Interviewer: The target is large ribosomal subunit protein uL10 from Zymomonas mobilis subsp. mobilis: MERAQKVELVAGLKSAFAEAGVIVVTRNLGLTVAQSTVLRSKMREAGASFKVAKNKLTRIAVEGTPQAPLSDLLTGPTAIATSADPVAAAKVAVEFAKTNKKLEIVGAVMGTTLLDIAGVQALAELPSLDELRGKIVGLISAPATKIAQTIQAPAGQLARVFGAYAAKDAA

The starting nanobody, numbered sequentially along its chain, is: QLQLVESGGGLVQAGGSMRLSCAASRNLDFAYHGWHRQAPGKQRELVAKIVDGTPDYADSVKGRFTISRDNTKNTVYLQMNSLKVEDTAVYYCAAIESLELRLYWGQGTQVTVSS

Predicted complex (target, then binder):
């Protein structure tokens, strides 16, 4: 790769990392072309980008940035998934790895924080950002629920009704 | 900043019970609560989680472990019943707060199940 092409690739990575809410590092342990195509398609559907880049160039791209901890993850044949949504790239990678052991999740960076595979798996369990916002609004609206709780009704029947609504609101 | 502190670990005989606690230093709205464990020579694995108030469990612990949250104490619990030697591990709590989606880990607590 000529120096001009390396400079352009690094600039592209820097631009992608500046816009990323999360940067997920994976390894390809033997995915077929068909499997890789599916993975890229699922990333695209979720608003994420999936790129293979040399570790040396990726290290250059994060040097001097808040994402510098990413360099600790760049061992072996890695590929980088990014998304502005801090959950999207992680969800696709984790779900794909459940059904295909040839994709290894190495870790991620979110802001300045380095996540190991357990952290990436935890992040992938979250609902979308919009669903989280709806949950927060529902909790703020709970004054009506508090008033209902002060009513002297049979605890078993009322508690089961609120339990069902609380579980639905929390989901 | 937020700190998660695990407690309740220790030595227990097989078939016994133990309750782990994870206290948060601040009362934040959390999108995720989880208990993970790491046995010697193994990767950290999910044991139990609460997402949007709904608990779920790894197959290896279903029916034996219960995750719960006490909203009044900023504390998440893992009740472990019918403990087996293979449950021996360091147990870590994890939480993700809802607003900025920051992930927090506790320091871990050792659980040792003797035969």
């Amino acid at each position: 790769m000529e120096r001009a092409q390396k400079v352009e690739l690094v600039a592209g990575l820097k631009s992608a990392f500046a816009e990323a809410g999360v940067i997920v590092v994976t390894r390809n342990l033997g995915l077929t072309v068909a499997q890789s195509t599916v993975l890229r398609s699922k990333m695209r559907e979720a608003g994420a980008s999936f790129k293979v880049a040399k570790n040396k160039l990726t290290r250059i791209a994060v040097e001097g940035t808040p994402q510098a901890p990413l360099s600790d993850l760049l061992t072996g044949p890695t590929a980088i998934a990014t998304s502005a949504d801090p959950v999207a790239a992680a969800k696709v990678a984790v779900e794909f790895a459940k059904t295909n052991k040839k994709l290894e999740i190495v870790g991620a960076v979110m802001g300045t924080t380095l996540l190991d595979i357990a952290g990436v798996q935890a992040l992938a369990e979250l609902p979308s950002l919009d669903e989280l916002r709806g949950k927060i609004v529902g909790l703020i609206s709970a004054p009506a629920t508090k008033i209902a709780q002060t009513i002297q009704a049979p605890a078993g029947q009322l508690a089961r009704v609120f339990g069902a609504y609380a579980a639905k609101d929390a989901a | 900043q937020l700190q998660l502190v695990e407690s309740g670990g220790g030595l227990v005989q097989a078939g016994g019970s133990m309750r782990l606690s994870c206290a948060a230093s601040r009362n934040l709205d959390f999108a995720y609560h989880g208990w993970h464990r790491q046995a010697p020579g193994k990767q950290r694995e999910l044991v139990a989680k609460i997402v949007d108030g709904t608990p779920d469990y790894a197959d290896s612990v279903k029916g034996r472990f219960t995750i719960s949250r006490d909203n009044t104490k900023n504390t998440v619990y893992l009740q472990m019943n019918s403990l087996k030697v293979e449950d021996t591990a360091v147990y870590y709590c994890a939480a993700i707060e809802s607003l900025e989606l920051r992930l927090y880990w506790g320091q871990g607590t050792q659980v040792t199940v003797s035969s």

Designer: All the structures and binding outcomes here are computer predictions, not measurements.

Interviewer: Tell me plainly whether T to E at position 54, with R to P at position 102, helps or harms binding.

Designer: It harms predicted binding, so the start remains the running best. These changes sit in CDR2 and CDR3, but neither design docks convincingly, so contacts can't explain the drop.

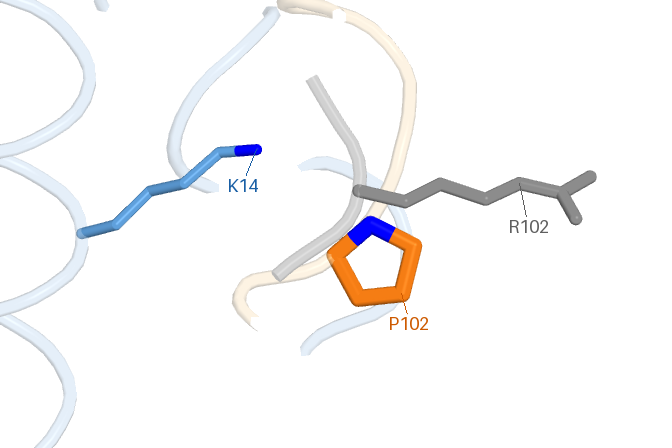
R to P at position 102 near target K14, with the old binder overlaid on the new pose, the old side chain gray, the new orange and target residues blue. Dashes in these pictures mark polar contacts in a single prediction; the text counts only contacts that most of the models share.

Interviewer: Is E to P at position 100 harmful or helpful?

Designer: Very helpful, the predictions say, and it becomes the running best. The binder now settles into a pose, though its P100 makes no consistent target contact. Proline may steady CDR3, or losing the negative charge may help.

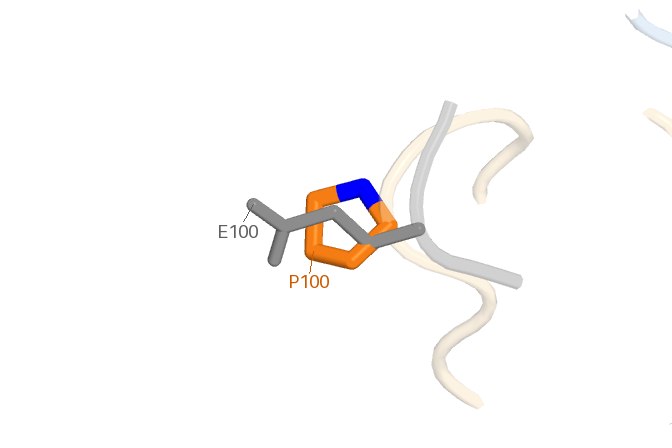
E to P at position 100, with no target residue close enough to draw.

Interviewer: Say whether Y to I at position 32, with I to L at position 96, raises binding.

Designer: It doesn't; predicted binding falls sharply. The binder's Y32 in CDR1 and I96 in CDR3 both rest on target A122 and L126, with the tyrosine also reaching E125. The variant has no reliable pose. Shape probably matters here, but neither change is isolated.

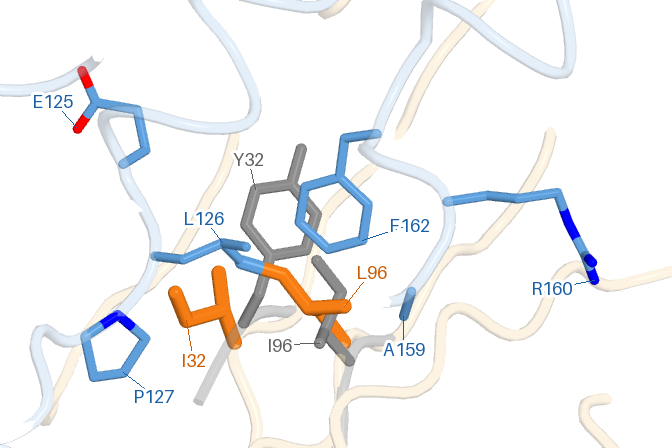
Y to I at position 32 and I to L at position 96, overlaid near target E125, L126 and P127.

Interviewer: Does T to E at position 54, with R to E at position 102, help or harm?

Designer: Neither, really, in the model, so neither is kept. Binder position 54 has no steady contact either way, and 102 only grazes target M110, perhaps explaining why it tolerates a charge reversal.

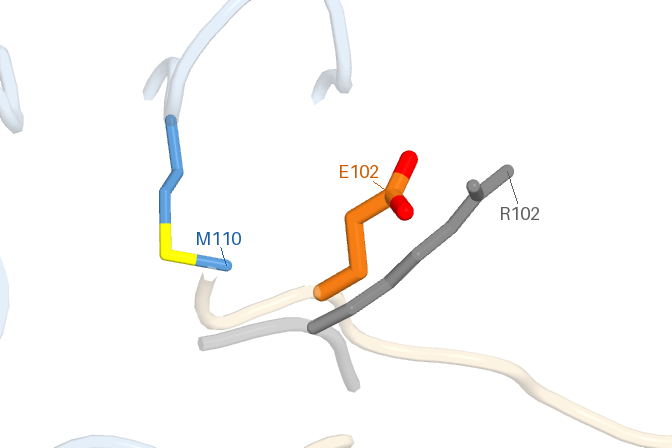
R to E at position 102 beside target M110.

Interviewer: Is Y to F at position 32, with I to M at position 96, harmful or helpful?

Designer: Very harmful, as computed. Packing against target A122 and L126 gives way to an uncertain pose. The cause could be the missing hydroxyl, the trade of branched isoleucine for flexible methionine, or both.

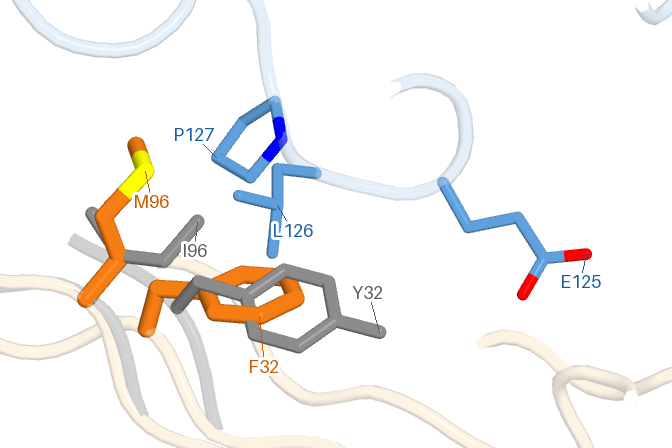
Y to F at position 32 and I to M at position 96, overlaid near target E125, L126 and P127.

Interviewer: Does S to K at position 98, with L to W at position 101, raise binding?

Designer: No, modelled binding drops steeply. In the running best, S98 brushes target I136, while L101 nestles against target P86, M110 and L126. The larger side chains may crowd this stretch of CDR3, but there is no dependable pose to confirm that.

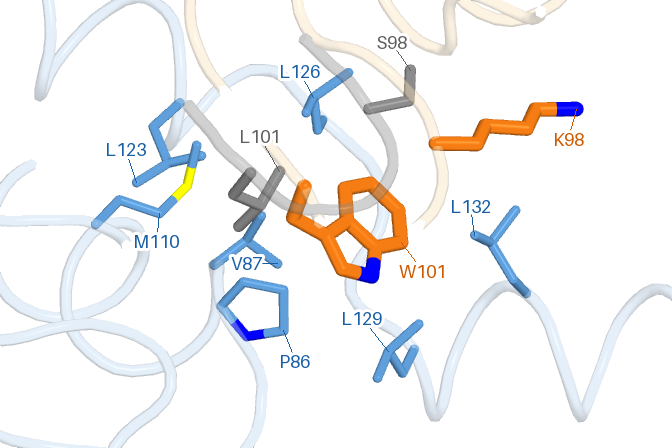
S to K at position 98 and L to W at position 101, with target P86, M110 and L126.

Interviewer: Tell me whether D to E at position 52, with R to W at position 102, helps or harms.

Designer: Neither, by prediction, and the running best stands. Either acid at this CDR2 position forms a salt bridge with target K135, and the tryptophan merely skims target M110, T112 and T113.

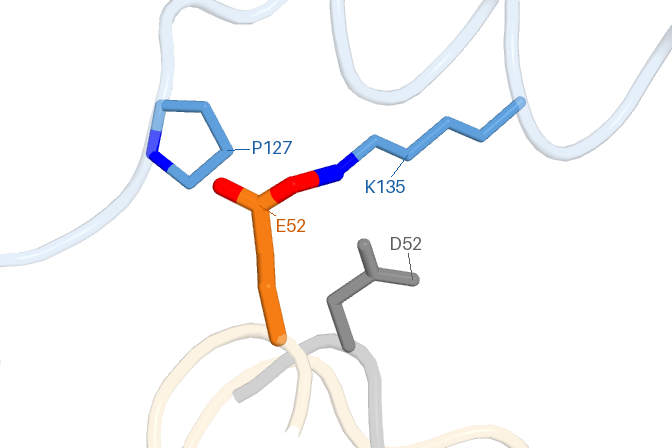
D to E at position 52, with target P127 and K135.

Interviewer: Is A to V at position 31, with Y to N at position 32, harmful or helpful?

Designer: Severely harmful to expected binding. Both original CDR1 residues lean on target L126, and the variant finds no clear pose. Asparagine may lack the ring's packing surface, or valine may be too bulky.

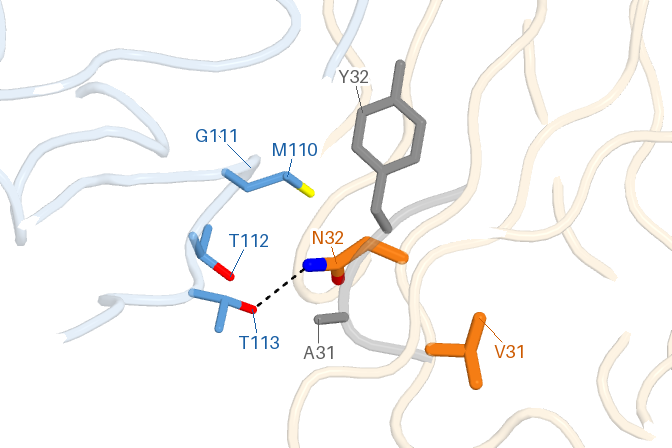
A to V at position 31 and Y to N at position 32, overlaid near target M110 through T113.

Interviewer: Say whether L to Y at position 101, with L to F at position 103, raises binding.

Designer: It does in the model, and both CDR3 changes join the running best. The tyrosine keeps target P86 and L126, trades M110 for V87, and hydrogen-bonds to the backbone of P127. The phenylalanine keeps target L115 and G119 and adds A122. Rings may cover this largely nonpolar surface better, though I can't divide the credit. Meanwhile, binder D52 loses its salt bridge.

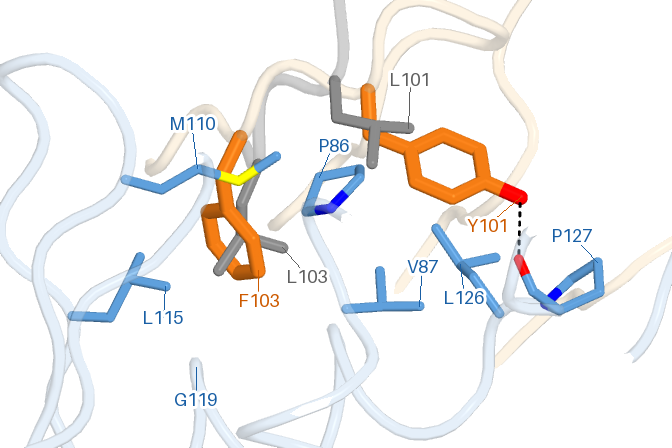
L to Y at position 101 and L to F at position 103, with target P86, V87, L115, G119 and P127.

Interviewer: Does D to L at position 52, with L to Y at position 99, help or harm?

Designer: It helps predicted binding, and both carry forward. Binder position 52 goes from no stable contact to lying against target P127. At 99 in CDR3, leucine only grazes target L132, whereas tyrosine meets P86, L129, L132, V161 and A164. Both changes plausibly bury more nonpolar surface. Binder E97 also gains a salt bridge with target R160.

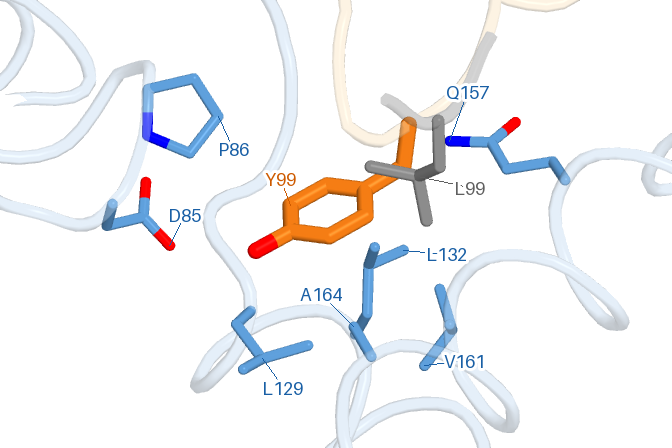
L to Y at position 99, overlaid among target P86, L129, L132, V161 and A164.

Interviewer: Is L to E at position 52, with Y to L at position 99, harmful or helpful?

Designer: Harmful, going by the prediction. Glutamate swaps packing on target P127 for a hydrogen bond to Q157. Leucine at 99 touches target L132, R160 and V161 but gives up P86, L129 and A164. The new contacts apparently don't repay the lost packing.

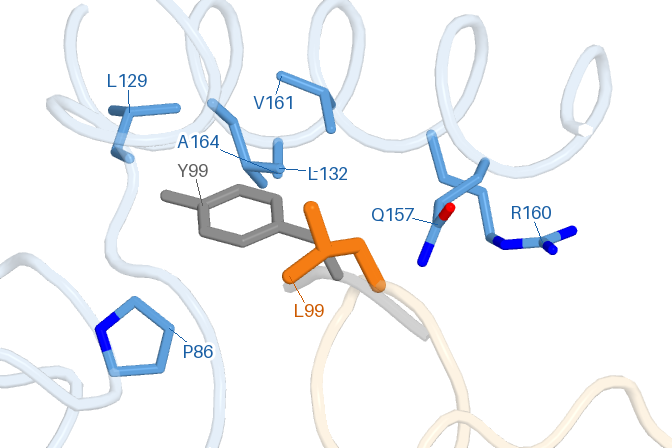
Y to L at position 99, with target P86, L129, L132, R160 and V161.

Interviewer: Does P to Y at position 100, with F to H at position 103, raise binding?

Designer: No, computed binding is far lower. Binder position 100 stays peripheral, while histidine loses phenylalanine's contact with target A122 and its backbone hydrogen bond to T113. The pose shifts too. A looser loop or a more polar ring could be responsible.

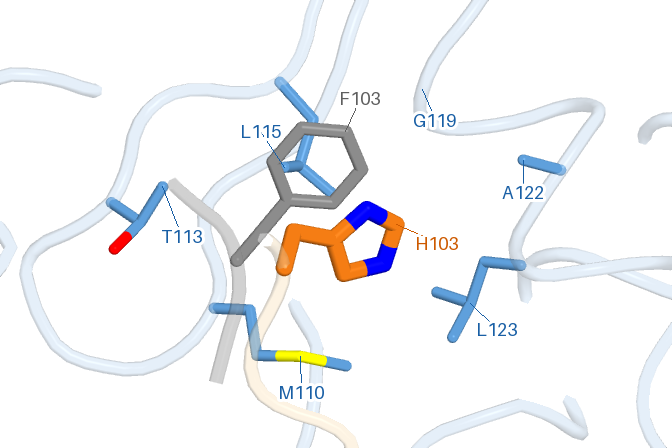
F to H at position 103, with target T113, L115, G119, A122 and L123.

Interviewer: Plainly, does L to S at position 28 help or harm?

Designer: Neither, really; predicted binding holds, and the change isn't kept. Neither side chain at this CDR1 position engages the target consistently, which may explain the tolerance.

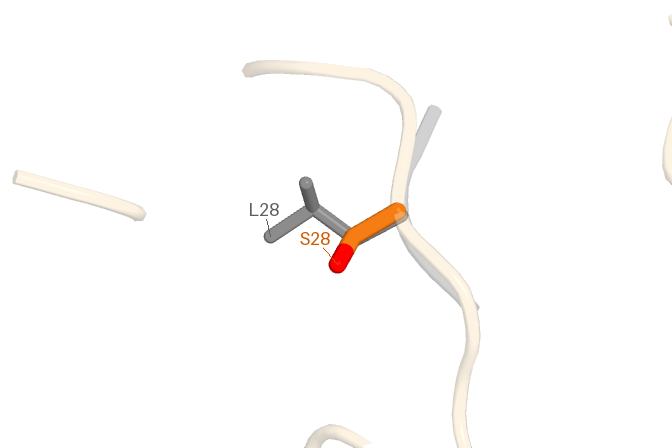
L to S at position 28, with no target residue close enough to draw.

Interviewer: Is P to I at position 55 harmful or helpful?

Designer: Neither, as modelled, so proline stays. This CDR2 position has no lasting contact either way. As in the previous variant, binder E97 loses its bridge to target R160, suggesting that bridge is dispensable.

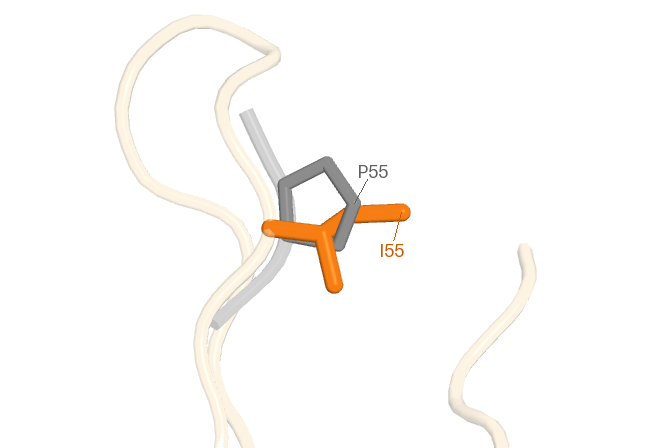
P to I at position 55, overlaid, with no target residue close enough to draw.

Interviewer: Say whether Y to L at position 99 alone raises binding.

Designer: It doesn't; it lowers predicted binding. Leucine reaches target A164 and Y165 but leaves P86, L129, L132 and V161. This isolates the tyrosine's advantage, which probably comes from spanning that nonpolar patch.

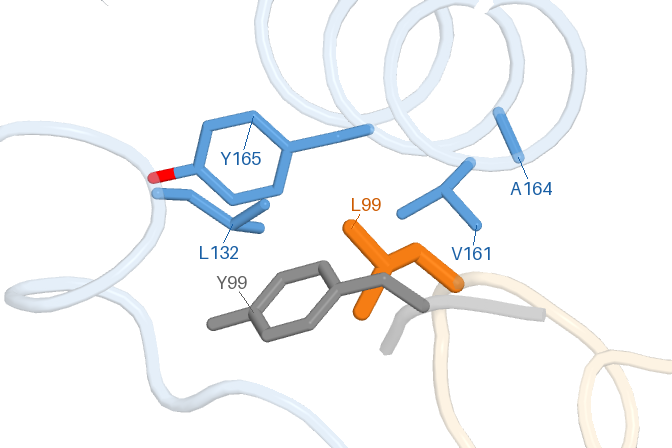
Y to L at position 99, overlaid near target L132, V161, A164 and Y165.

Interviewer: Does D to F at position 29, with E to D at position 97, help or harm?

Designer: It greatly harms expected binding. In CDR1, phenylalanine replaces a hydrogen bond to target Q157's backbone with packing on Q157 and R160. In CDR3, the shorter acid loses the bridge to target R160. Since other variants shed that bridge harmlessly, its loss alone is an unlikely explanation.

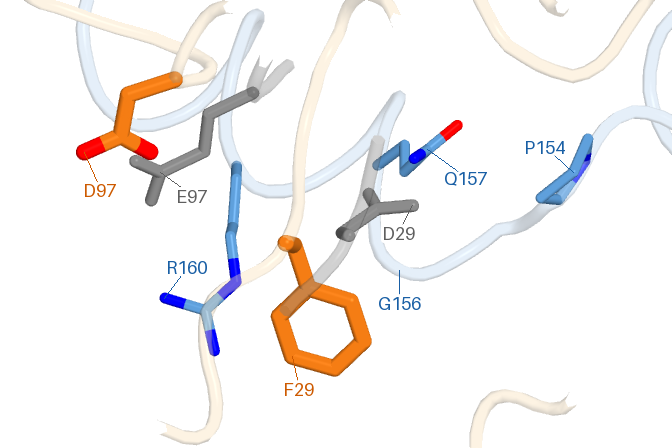
D to F at position 29 and E to D at position 97, with target Q157 and R160.

Interviewer: Is D to Y at position 29, with Y to W at position 32, harmful or helpful?

Designer: Very harmful, the model suggests. Tyrosine at 29 loses the hydrogen bond to target Q157 and lies against A153 and P154. Tryptophan keeps target A122 and L126 and adds a hydrogen bond to E125, yet binder L52 leaves target P127. The added bulk may disturb the fit, though neither change is isolated.

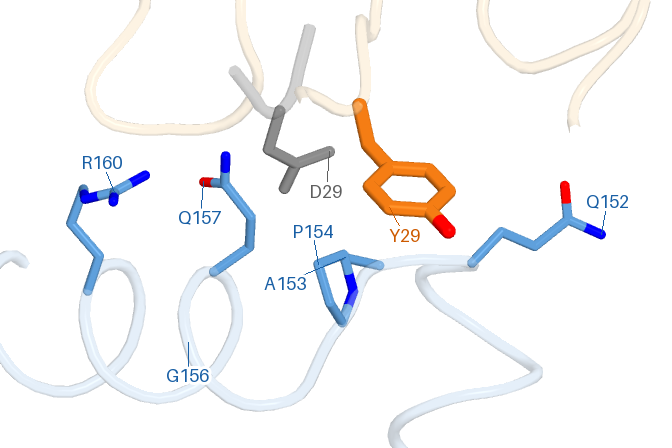
D to Y at position 29, with target A153, P154 and Q157.

Interviewer: Which design is best overall?

Designer: The one combining D to L at position 52, L to Y at positions 99 and 101, E to P at position 100, and L to F at position 103. It has a confidently modelled interface and far better predicted binding than the start: QLQLVESGGGLVQAGGSMRLSCAASRNLDFAYHGWHRQAPGKQRELVAKIVLGTPDYADSVKGRFTISRDNTKNTVYLQMNSLKVEDTAVYYCAAIESYPYRFYWGQGTQVTVSS

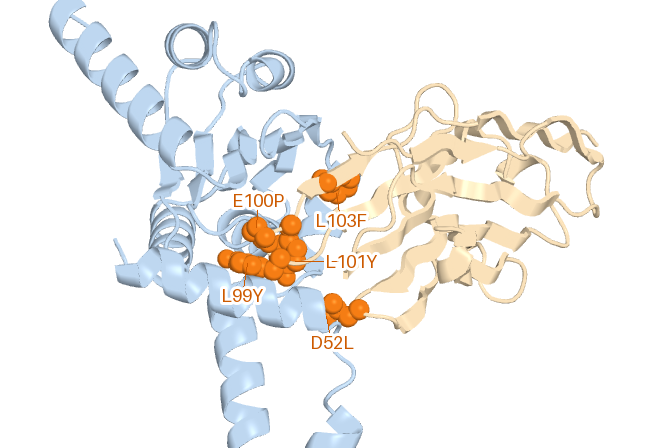
The final complex, with the target pale blue, the binder pale orange and side chains that differ from the start as orange spheres.

Interviewer: What does this target want from a binder?

Designer: The predictions favor an aromatic CDR3 spread over nonpolar surface: tyrosine at 99 across target P86, L129, L132, V161 and A164, tyrosine at 101 beside target P86 and P127, and phenylalanine at 103 against target L115, G119 and A122. They strongly favor proline over glutamate at 100, perhaps for loop shape.

They also favor keeping the binder's small A31, aromatic Y32 and branched I96 against target L126, with nonpolar L52 on target P127. Around that core, binder R44 and K49 pair with target D116 and E125, and binder D29 hydrogen-bonds to target Q157.

They disfavor leucine at 99. On the evidence of paired changes only, they also disfavor replacing Y32 or I96, rings at 29, lysine at 98 with tryptophan at 101, and tyrosine at 100 with histidine at 103.